Side-chain requirements of a nanobody against a cyanobacterial restriction enzyme domain protein

The starting design was a 116-residue nanobody (VHH) that rested its binding loops against a patch of strands and loops on its target, a type I restriction enzyme R protein N-terminal domain-containing protein from Cyanophyceae. All complexes described here were modelled, and all outcomes were predicted from them rather than measured.

The target sequence was: MSRPRIIQPGQSYTFSKYFDLPFSPEDILAELGCGYERERLQLPRTESLDKQTQQLQQLIERNLRRVKLLSEDARKQAIIAPILLEVCEIAQTQLNIEYAINVSDQLKGNLDYYIDKGKGLLVIEAKQADLSRGFTQLAVELIALSEWINLDKSVLYGAVTTGEDWRFARYNRQEKQITEDLKLYRVPEELPELIEILVGILSN

The starting nanobody was: EVQLVESGGGLVQPGRSLTLSCAASGFTSSISVMGWYRQAPGKQRELVAAIIGERINYADSVKGRFTISRDNAKNSIYLQMNSLRPEDTALYYCAARLRGEEDYYWGQGTQVTVSS

In silico complex, binder last:
């Protein structure tokens, strides 16, 4: 049965607007021609990086003691950016911050963080709270990025995060299928595993 | 053991029809995706049609001409190919992906050749 449209033709939508829509990810993504599922993912990962992450873990714990995490920007500066900069150091690549894309009036805006290395690609969306609504925004960003770049890869990854909690997405471009991972990764407790996954995604 | 067995390929004239079938067996968990891929000589393997849960996805090049269907009782899928063109000539593979997995299982393929 069809229902009234969520995404109105002729209206402009930035990625952050999708966060505010009071509809399920499944319903919103269906209007963008994409499927949605929740499933336990077998994410890429590298071999152990425990030694390489010890200093980062100490830095994150120090930042958590000294920064009031009252905004998305506070979380970006104190937790998320330090993590992503270390990931880029290990993976020998560069971090794009506030990367602008414009596919259409309904698929446009800035990606908080975007990393592209060879066949690996990763989008990180930072949120103060509400990873469920944040996931919808991340999914739309992956769909838009898939249209924006000329890629010869079939799978894109991303994560929505508060800094302390990380949830992964996988977008299969041929299936047009977004998968939300059932597992939530916690920082600092699971930082080594998180880094192994982020580097693994970028290492192919 | 996981098996995907295709049948129904052959040589046909342009404008004619073929039906491909694929029987799946040996899967120990839910199949999330079943579908058809094809590979023409010198080209990359590409999606033709897939059933993903309750959703069906078609490549733009086959929309309106090809129809995928599923028989859950026989754990089988079918591809009805109408209005065949020479550019549809390819080795057609049945493919399946289990829930939560990233990699596909593949059949051995069935050849479809469209020529005068």
């Amino acid at each position: 049965m069809s229902r009234p449209r969520i995404i109105q033709p002729g209206q402009s939508y930035t990625f952050s607007k999708y966060f505010d829509l009071p509809f399920s990810p499944e319903d919103i993504l269906a209007e963008l021609g994409c499927g949605y599922e929740r499933e336990r993912l077998q994410l890429p990962r590298t071999e152990s990086l425990d030694k390489q992450t010890q200093q980062l873990q100490q830095l994150i714990e120090r930042n958590l003691r000294r920064v009031k995490l009252l905004s998305e920007d506070a979380r970006k500066q104190a937790i998320i950016a330090p993590i992503l900069l270390e990931v880029c150091e290990i993976a020998q690549t560069q971090l794009n911050i506030e990367y602008a894309i414009n596919v259409s009036d309904q698929l446009k805006g800035n990606l908080d963080y975007y990393i592209d290395k060879g066949k690996g690609l990763l989008v990180i969306e930072a949120k103060q709270a509400d990873l469920s609504r944040g996931f919808t925004q991340l999914a739309v960003e992956l769909i838009a990025l898939s249209e924006w770049i000329n890629l010869d890869k079939s799978v894109l990854y991303g994560a929505v995060t508060t800094g302390e909690d990380w949830r992964f997405a996988r977008y299969n471009r041929q299936e047009k299928q977004i998968t939300e991972d059932l597992k939530l990764y916690r920082v600092p407790e699971e930082l080594p595993e998180l880094i192994e996954i982020l580097v693994g995604i970028l290492s192919n | 053991e996981v098996q995907l067995v295709e049948s129904g390929g052959g040589l046909v004239q342009p404008g004619r029809s073929l039906t491909l079938s694929c029987a799946a067996s040996g899967f120990t968990s839910s199949i999330s995706v079943m579908g058809w891929y094809r590979q023409a000589p010198g080209k990359q393997r590409e999606l033709v049609a897939a059933i993903i849960g309750e959703r069906i996805n078609y490549a733009d090049s086959v929309k309106g001409r090809f129809t995928i269907s599923r028989d859950n009782a026989k754990n089988s899928i079918y591809l009805q190919m109408n209005s065949l063109r020479p550019e549809d000539t390819a080795l057609y593979y049945c493919a399946a992906r289990l829930r939560g997995e990233e990699d596909y299982y593949w059949g051995q393929g069935t050849q479809v050749t469209v020529s005068s």

Residues were numbered sequentially along each chain, not by an antibody scheme. Much of the nanobody converged on target E175, which lay against binder V33 and I52, formed a salt bridge with binder R97 and accepted a hydrogen bond from binder Y104. In CDR2, R55 and N57 bonded to the target backbone from Q174 to K176. In CDR3, R99 paired with target E39 and E102 bonded to target Y157, while R97 sat near the like charge of target R170.

Applied to the starting design, S32→Y/I52→L was predicted to be about neutral for binding and was not kept. In CDR1, S32 had only grazed target E37, whereas the tyrosine formed a hydrogen bond with target Q177. In CDR2, leucine retained the isoleucine's contact with target E175 but not that with Q177. A gain and a loss may have cancelled, or both may have mattered little.

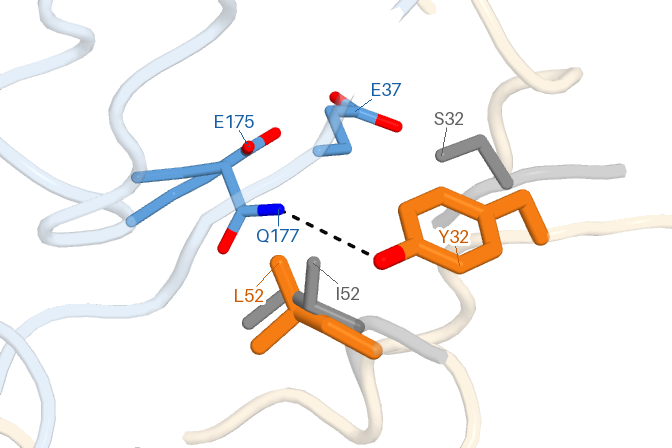
S32→Y and I52→L are shown near target E37, E175 and Q177, with old side chains in gray, new ones in orange and target residues in blue. In every panel, a dashed line is a polar contact in that particular model; the description keeps to bonds found in a majority of the models.

Of the starting design and the R55→N variant, the better predicted binder was, by far, the starting design. The arginine had lain against target G35 and bonded to target Q177 and the backbone of E175 and K176. The variant could not be placed reliably on the target. Asparagine is probably too short to span the groups that the arginine had reached.

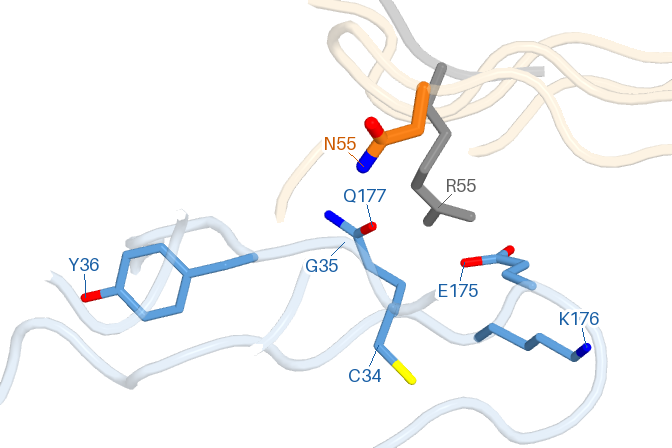
R55→N is shown with target G35, E175, K176 and Q177.

The V33→I/R99→K variant was set against the starting design, and its computed binding was far inferior. V33 had rested on target E175, and R99 had formed a salt bridge with target E39. Although both changes were conservative, no dependable complex emerged. The extra methyl group may have crowded target E175, or lysine may have replaced arginine poorly, but the effects could not be separated.

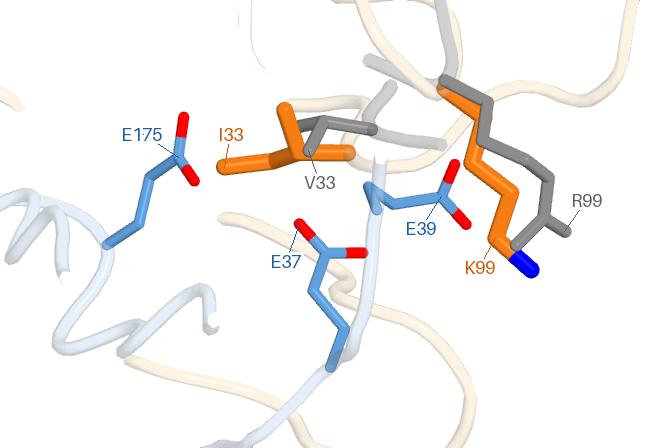
V33→I and R99→K are shown with target E37, E39 and E175.

N57→H/G100→W left the nanobody a much weaker predicted binder, so the starting design stood. N57 had bonded to the backbone of target Q174, and G100 in CDR3 had skimmed the target from E39 to Q42. The variant's position was too uncertain for new contacts to be read. A bulky indole in place of a flexible glycine so near the target was a plausible cause.

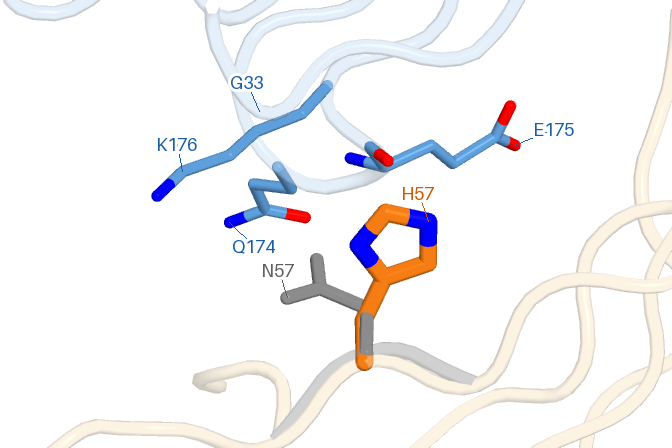
N57→H is shown near target Q174, E175 and K176, with the variant laid onto the earlier design's pose.

With V33→S/G53→K applied, binding was predicted to be greatly enhanced, and this variant became the best design so far. Serine replaced the valine's nonpolar contact with a hydrogen bond to target E175. G53 had made no lasting contact, but lysine lay along target E37 and formed a salt bridge with it. Elsewhere, binder E102 settled against target V155 and binder Y104 gained a bond to target N172. Each change gave an acidic target residue a suitable partner, so either or both could have accounted for the gain.

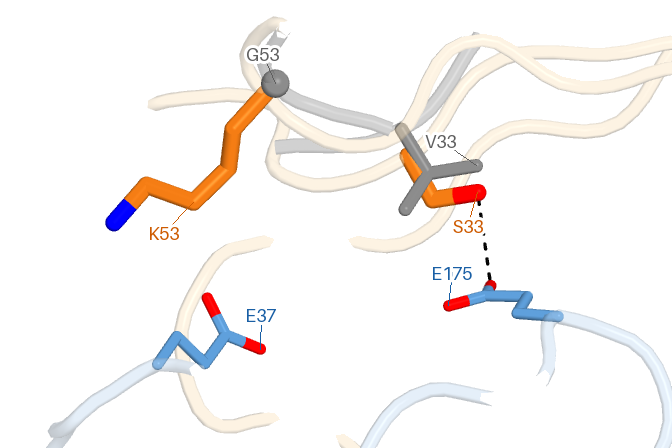
V33→S and G53→K are shown with target E37 and E175.

For S33→K/E102→T, binding was expected to fall steeply from the best design so far, and neither change was kept. S33 had bonded to target E175, while E102 had touched target V155 and bonded to Y157. No trustworthy arrangement was found for the variant. Lysine may have been too long for position 33 despite its complementary charge, and threonine may have been too short to reach the target tyrosine.

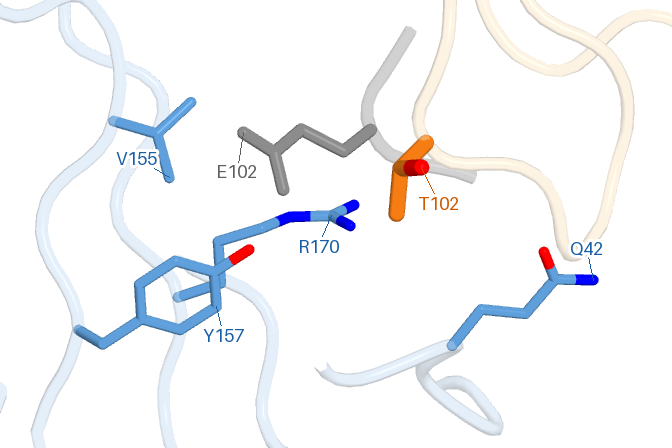
E102→T is shown near target V155, Y157 and R170, with the variant laid onto the earlier design's pose.

Applied to the same design, I52→T/E101→M disfavored modelled binding and was discarded. Threonine only brushed target E175 and Q177, against which isoleucine had fitted. Methionine kept the backbone bond from position 101 to target R170 and added contact with target Q42. Binder S32 gained a bond to target E37, but K53 lost its salt bridge to that residue, R55 lost its bonds to target K176 and Q177, and binder E54 approached the like charge of target E26. Together these shifts suggested a loosening of CDR2.

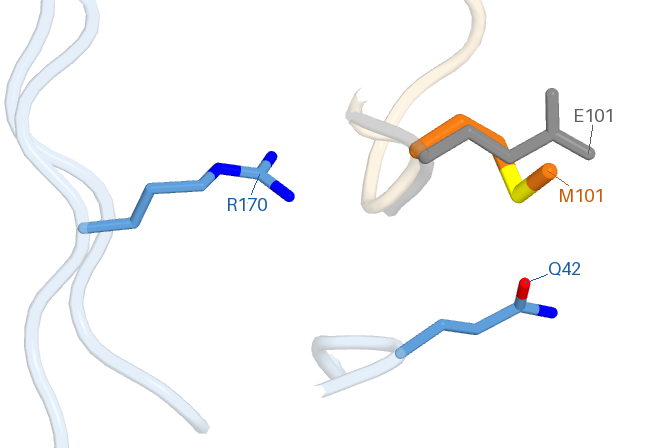
E101→M is shown with target Q42 and R170.

Between the best design so far and its S32→N/N57→H variant, the prediction favored the variant, which was carried forward. Asparagine made a hydrogen bond with target E37, which serine had scarcely reached. At position 57, histidine preserved the bond to the target Q174 backbone and gave up one to the E175 backbone, lying against E175 and K176 instead. Longer reach at one site and a broader surface at the other may both have helped. The result also pointed to tryptophan as the likelier liability in N57→H/G100→W.

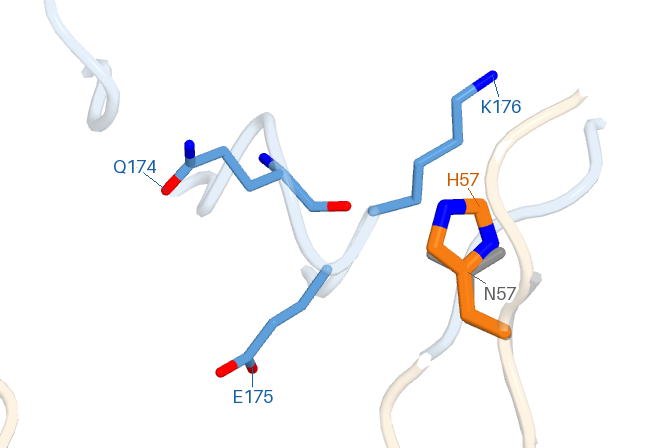
N57→H is shown with target Q174, E175 and K176.

The S29→Y variant was compared with this new design, and its predicted binding was essentially indistinguishable, so serine stayed. Neither side chain at this CDR1 position engaged the target consistently, which probably explained why the added bulk mattered so little.

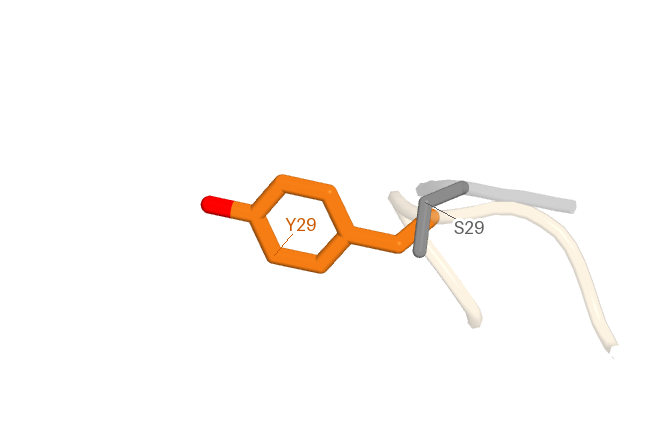
S29→Y is shown with no target residue close enough to be drawn.

T28→I made the nanobody a stronger predicted binder and was incorporated into the best design so far. Neither threonine nor isoleucine at this CDR1 position held any steady contact with the target, and binder R99 lost its salt bridge to target E39. The contacts did not explain the improvement.

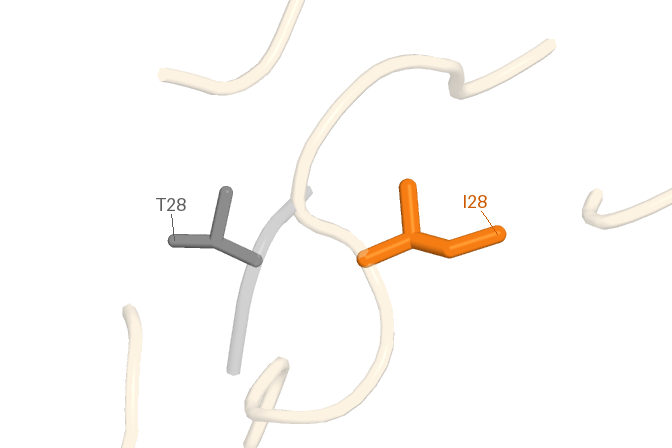
T28→I is shown with the old binder laid onto the new pose and no target residue close enough to be drawn.

With G100→A applied, modelled binding was reduced, and glycine was retained. By this stage the G100 backbone was hydrogen bonded to the backbone of target Q42 and to target R170. Alanine preserved these bonds and added contact with Q42, so no lost interaction accounted for the decline. Even a methyl group may have crowded this close approach or strained a loop conformation suited to glycine.

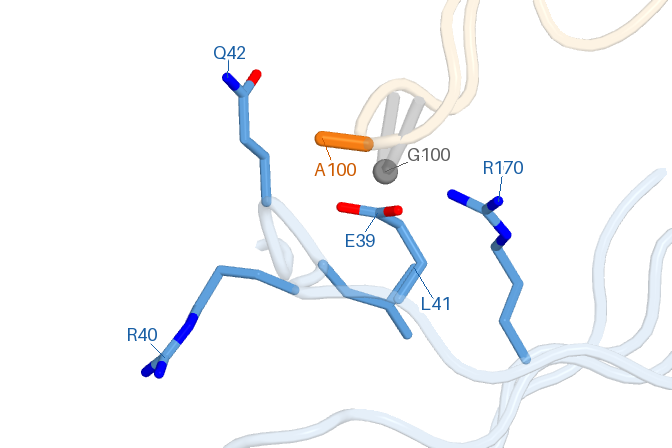
G100→A is shown with target E39 to Q42 and R170.

For H57→W/G100→F, binding was expected to drop sharply, and the variant was set aside. The changes replaced the histidine lying along target Q174 to K176 and the glycine bonded to target Q42 and R170, and no credible complex resulted. Since alanine alone had been unfavorable at position 100, phenylalanine was a likely cause, although tryptophan may have contributed.

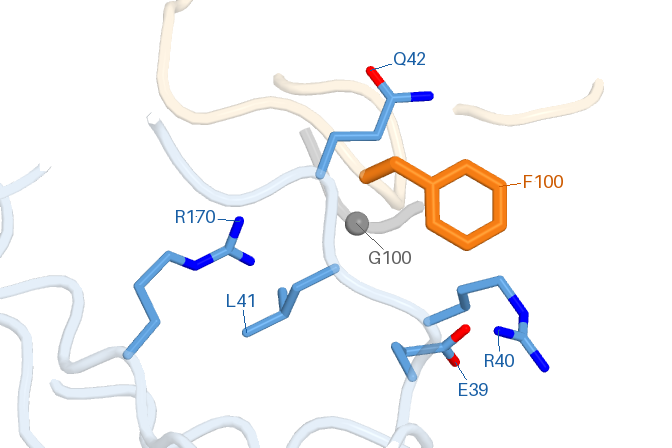
G100→F is shown with target E39 to Q42 and R170.

Introduced into the best design so far, K53→N/G100→H strongly disfavored predicted binding and was not adopted. Asparagine offered a hydrogen bond to target E37 in place of the lysine's salt bridges to E37 and E39. Histidine kept the backbone pairing with target Q42, pressed against E39 and Q42, and bonded to E39 and the R40 backbone, but the bond to target R170 disappeared. The new contacts apparently could not offset the lost charge pairing, the loss of glycine, or both.

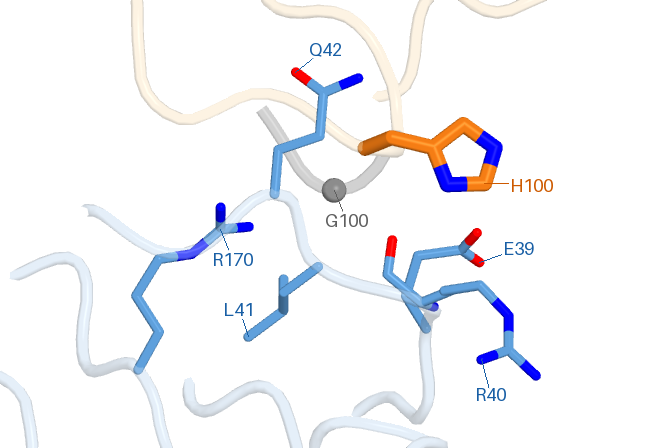
G100→H is shown with target E39 to Q42 and R170.

Of the best design so far and the I52→H/H57→N variant, the former was computed to bind better and was retained. Histidine at position 52 touched target Q177 and bonded to target E37 but lacked the isoleucine's contact with E175. Asparagine at position 57 kept the bond to the target Q174 backbone without the ring's contact with E175 and K176. Binder K53 also lost its packing against target E37 and its salt bridge to E39, and R55 its bond to target Q177, suggesting that the new histidine disturbed its neighbors.

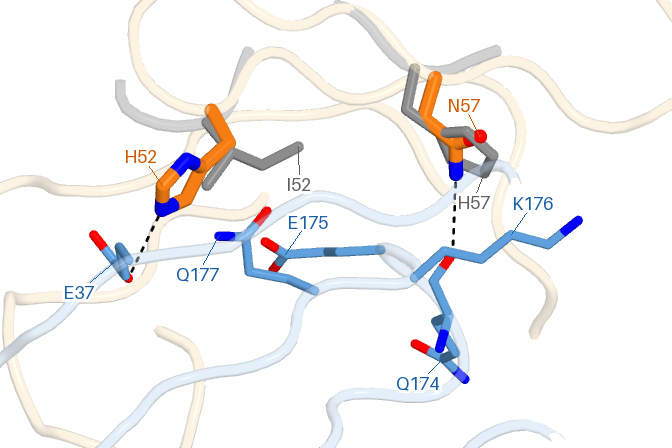
I52→H and H57→N are shown with target E37 and Q174 to Q177.

The R55→S/E102→Y variant was set against the same design, and its predicted binding proved far inferior, so it was dropped. Its placement on the target was unresolved. Serine presumably could not reproduce the arginine's bonds along target E175 to Q177, as with R55→N. Any further cost of a tyrosine where E102 had met target V155 and Y157 could not be isolated.

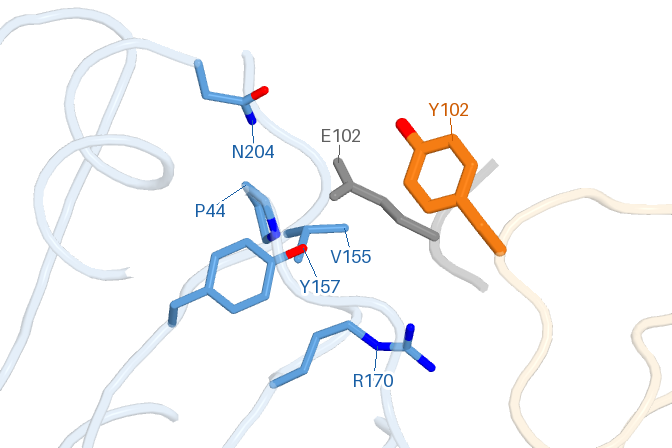
E102→Y is shown with target P44, V155, Y157, R170 and N204.

I52→R/E101→G left the nanobody a much weaker binder in the prediction and was rejected. Arginine touched target Q177 but lost the isoleucine's contact with E175, while glycine maintained the backbone bond to target R170. Binder K53 lost its packing and salt bridge with target E37, and framework L47 no longer rested on target Q174. A long cation beside K53 may have displaced it, although added flexibility in CDR3 could also have contributed.

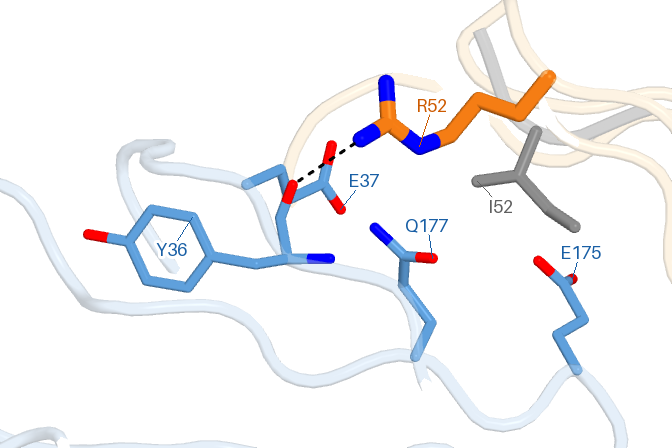
I52→R is shown with target Y36, E37, E175 and Q177.

The best design overall carried T28→I/S32→N/V33→S/G53→K/N57→H. It was predicted to bind far better than the starting design, and its interface was modelled with confidence.

Its sequence was: EVQLVESGGGLVQPGRSLTLSCAASGFISSINSMGWYRQAPGKQRELVAAIIKERIHYADSVKGRFTISRDNAKNSIYLQMNSLRPEDTALYYCAARLRGEEDYYWGQGTQVTVSS

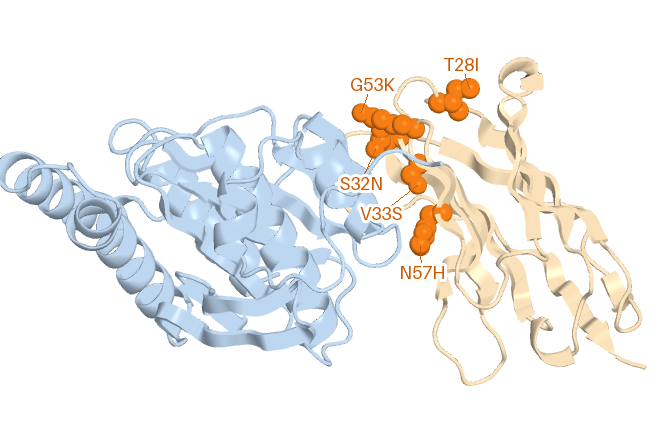
The whole final complex is shown with the target in pale blue, the binder in pale orange and the side chains that differ from the start as orange spheres.

Taken together, the predictions favored a binder that met target E37, E39 and E175 with hydrogen bond donors and well-placed positive charges. Binder N32 and K53 served target E37, K53 and R99 met E39, and a small polar S33 joined R97 and Y104 around E175. Along target Q174 to Q177, the preferred CDR2 had an aliphatic residue at position 52, a long arginine at 55 and a histidine ring at 57. In CDR3, glycine at 100 allowed backbone bonding to target Q42 and R170, and glutamate at 102 reached target Y157. Isoleucine at 28 was favored for no evident reason. Only the preferences at 28, 55 and 100 rested on single changes, the others being inferred from paired changes or contacts. The predictions argued against shortening R55 or adding a side chain at 100 and, less directly, against polar or charged residues at 52, larger residues at 33 and removal of the charge at 53.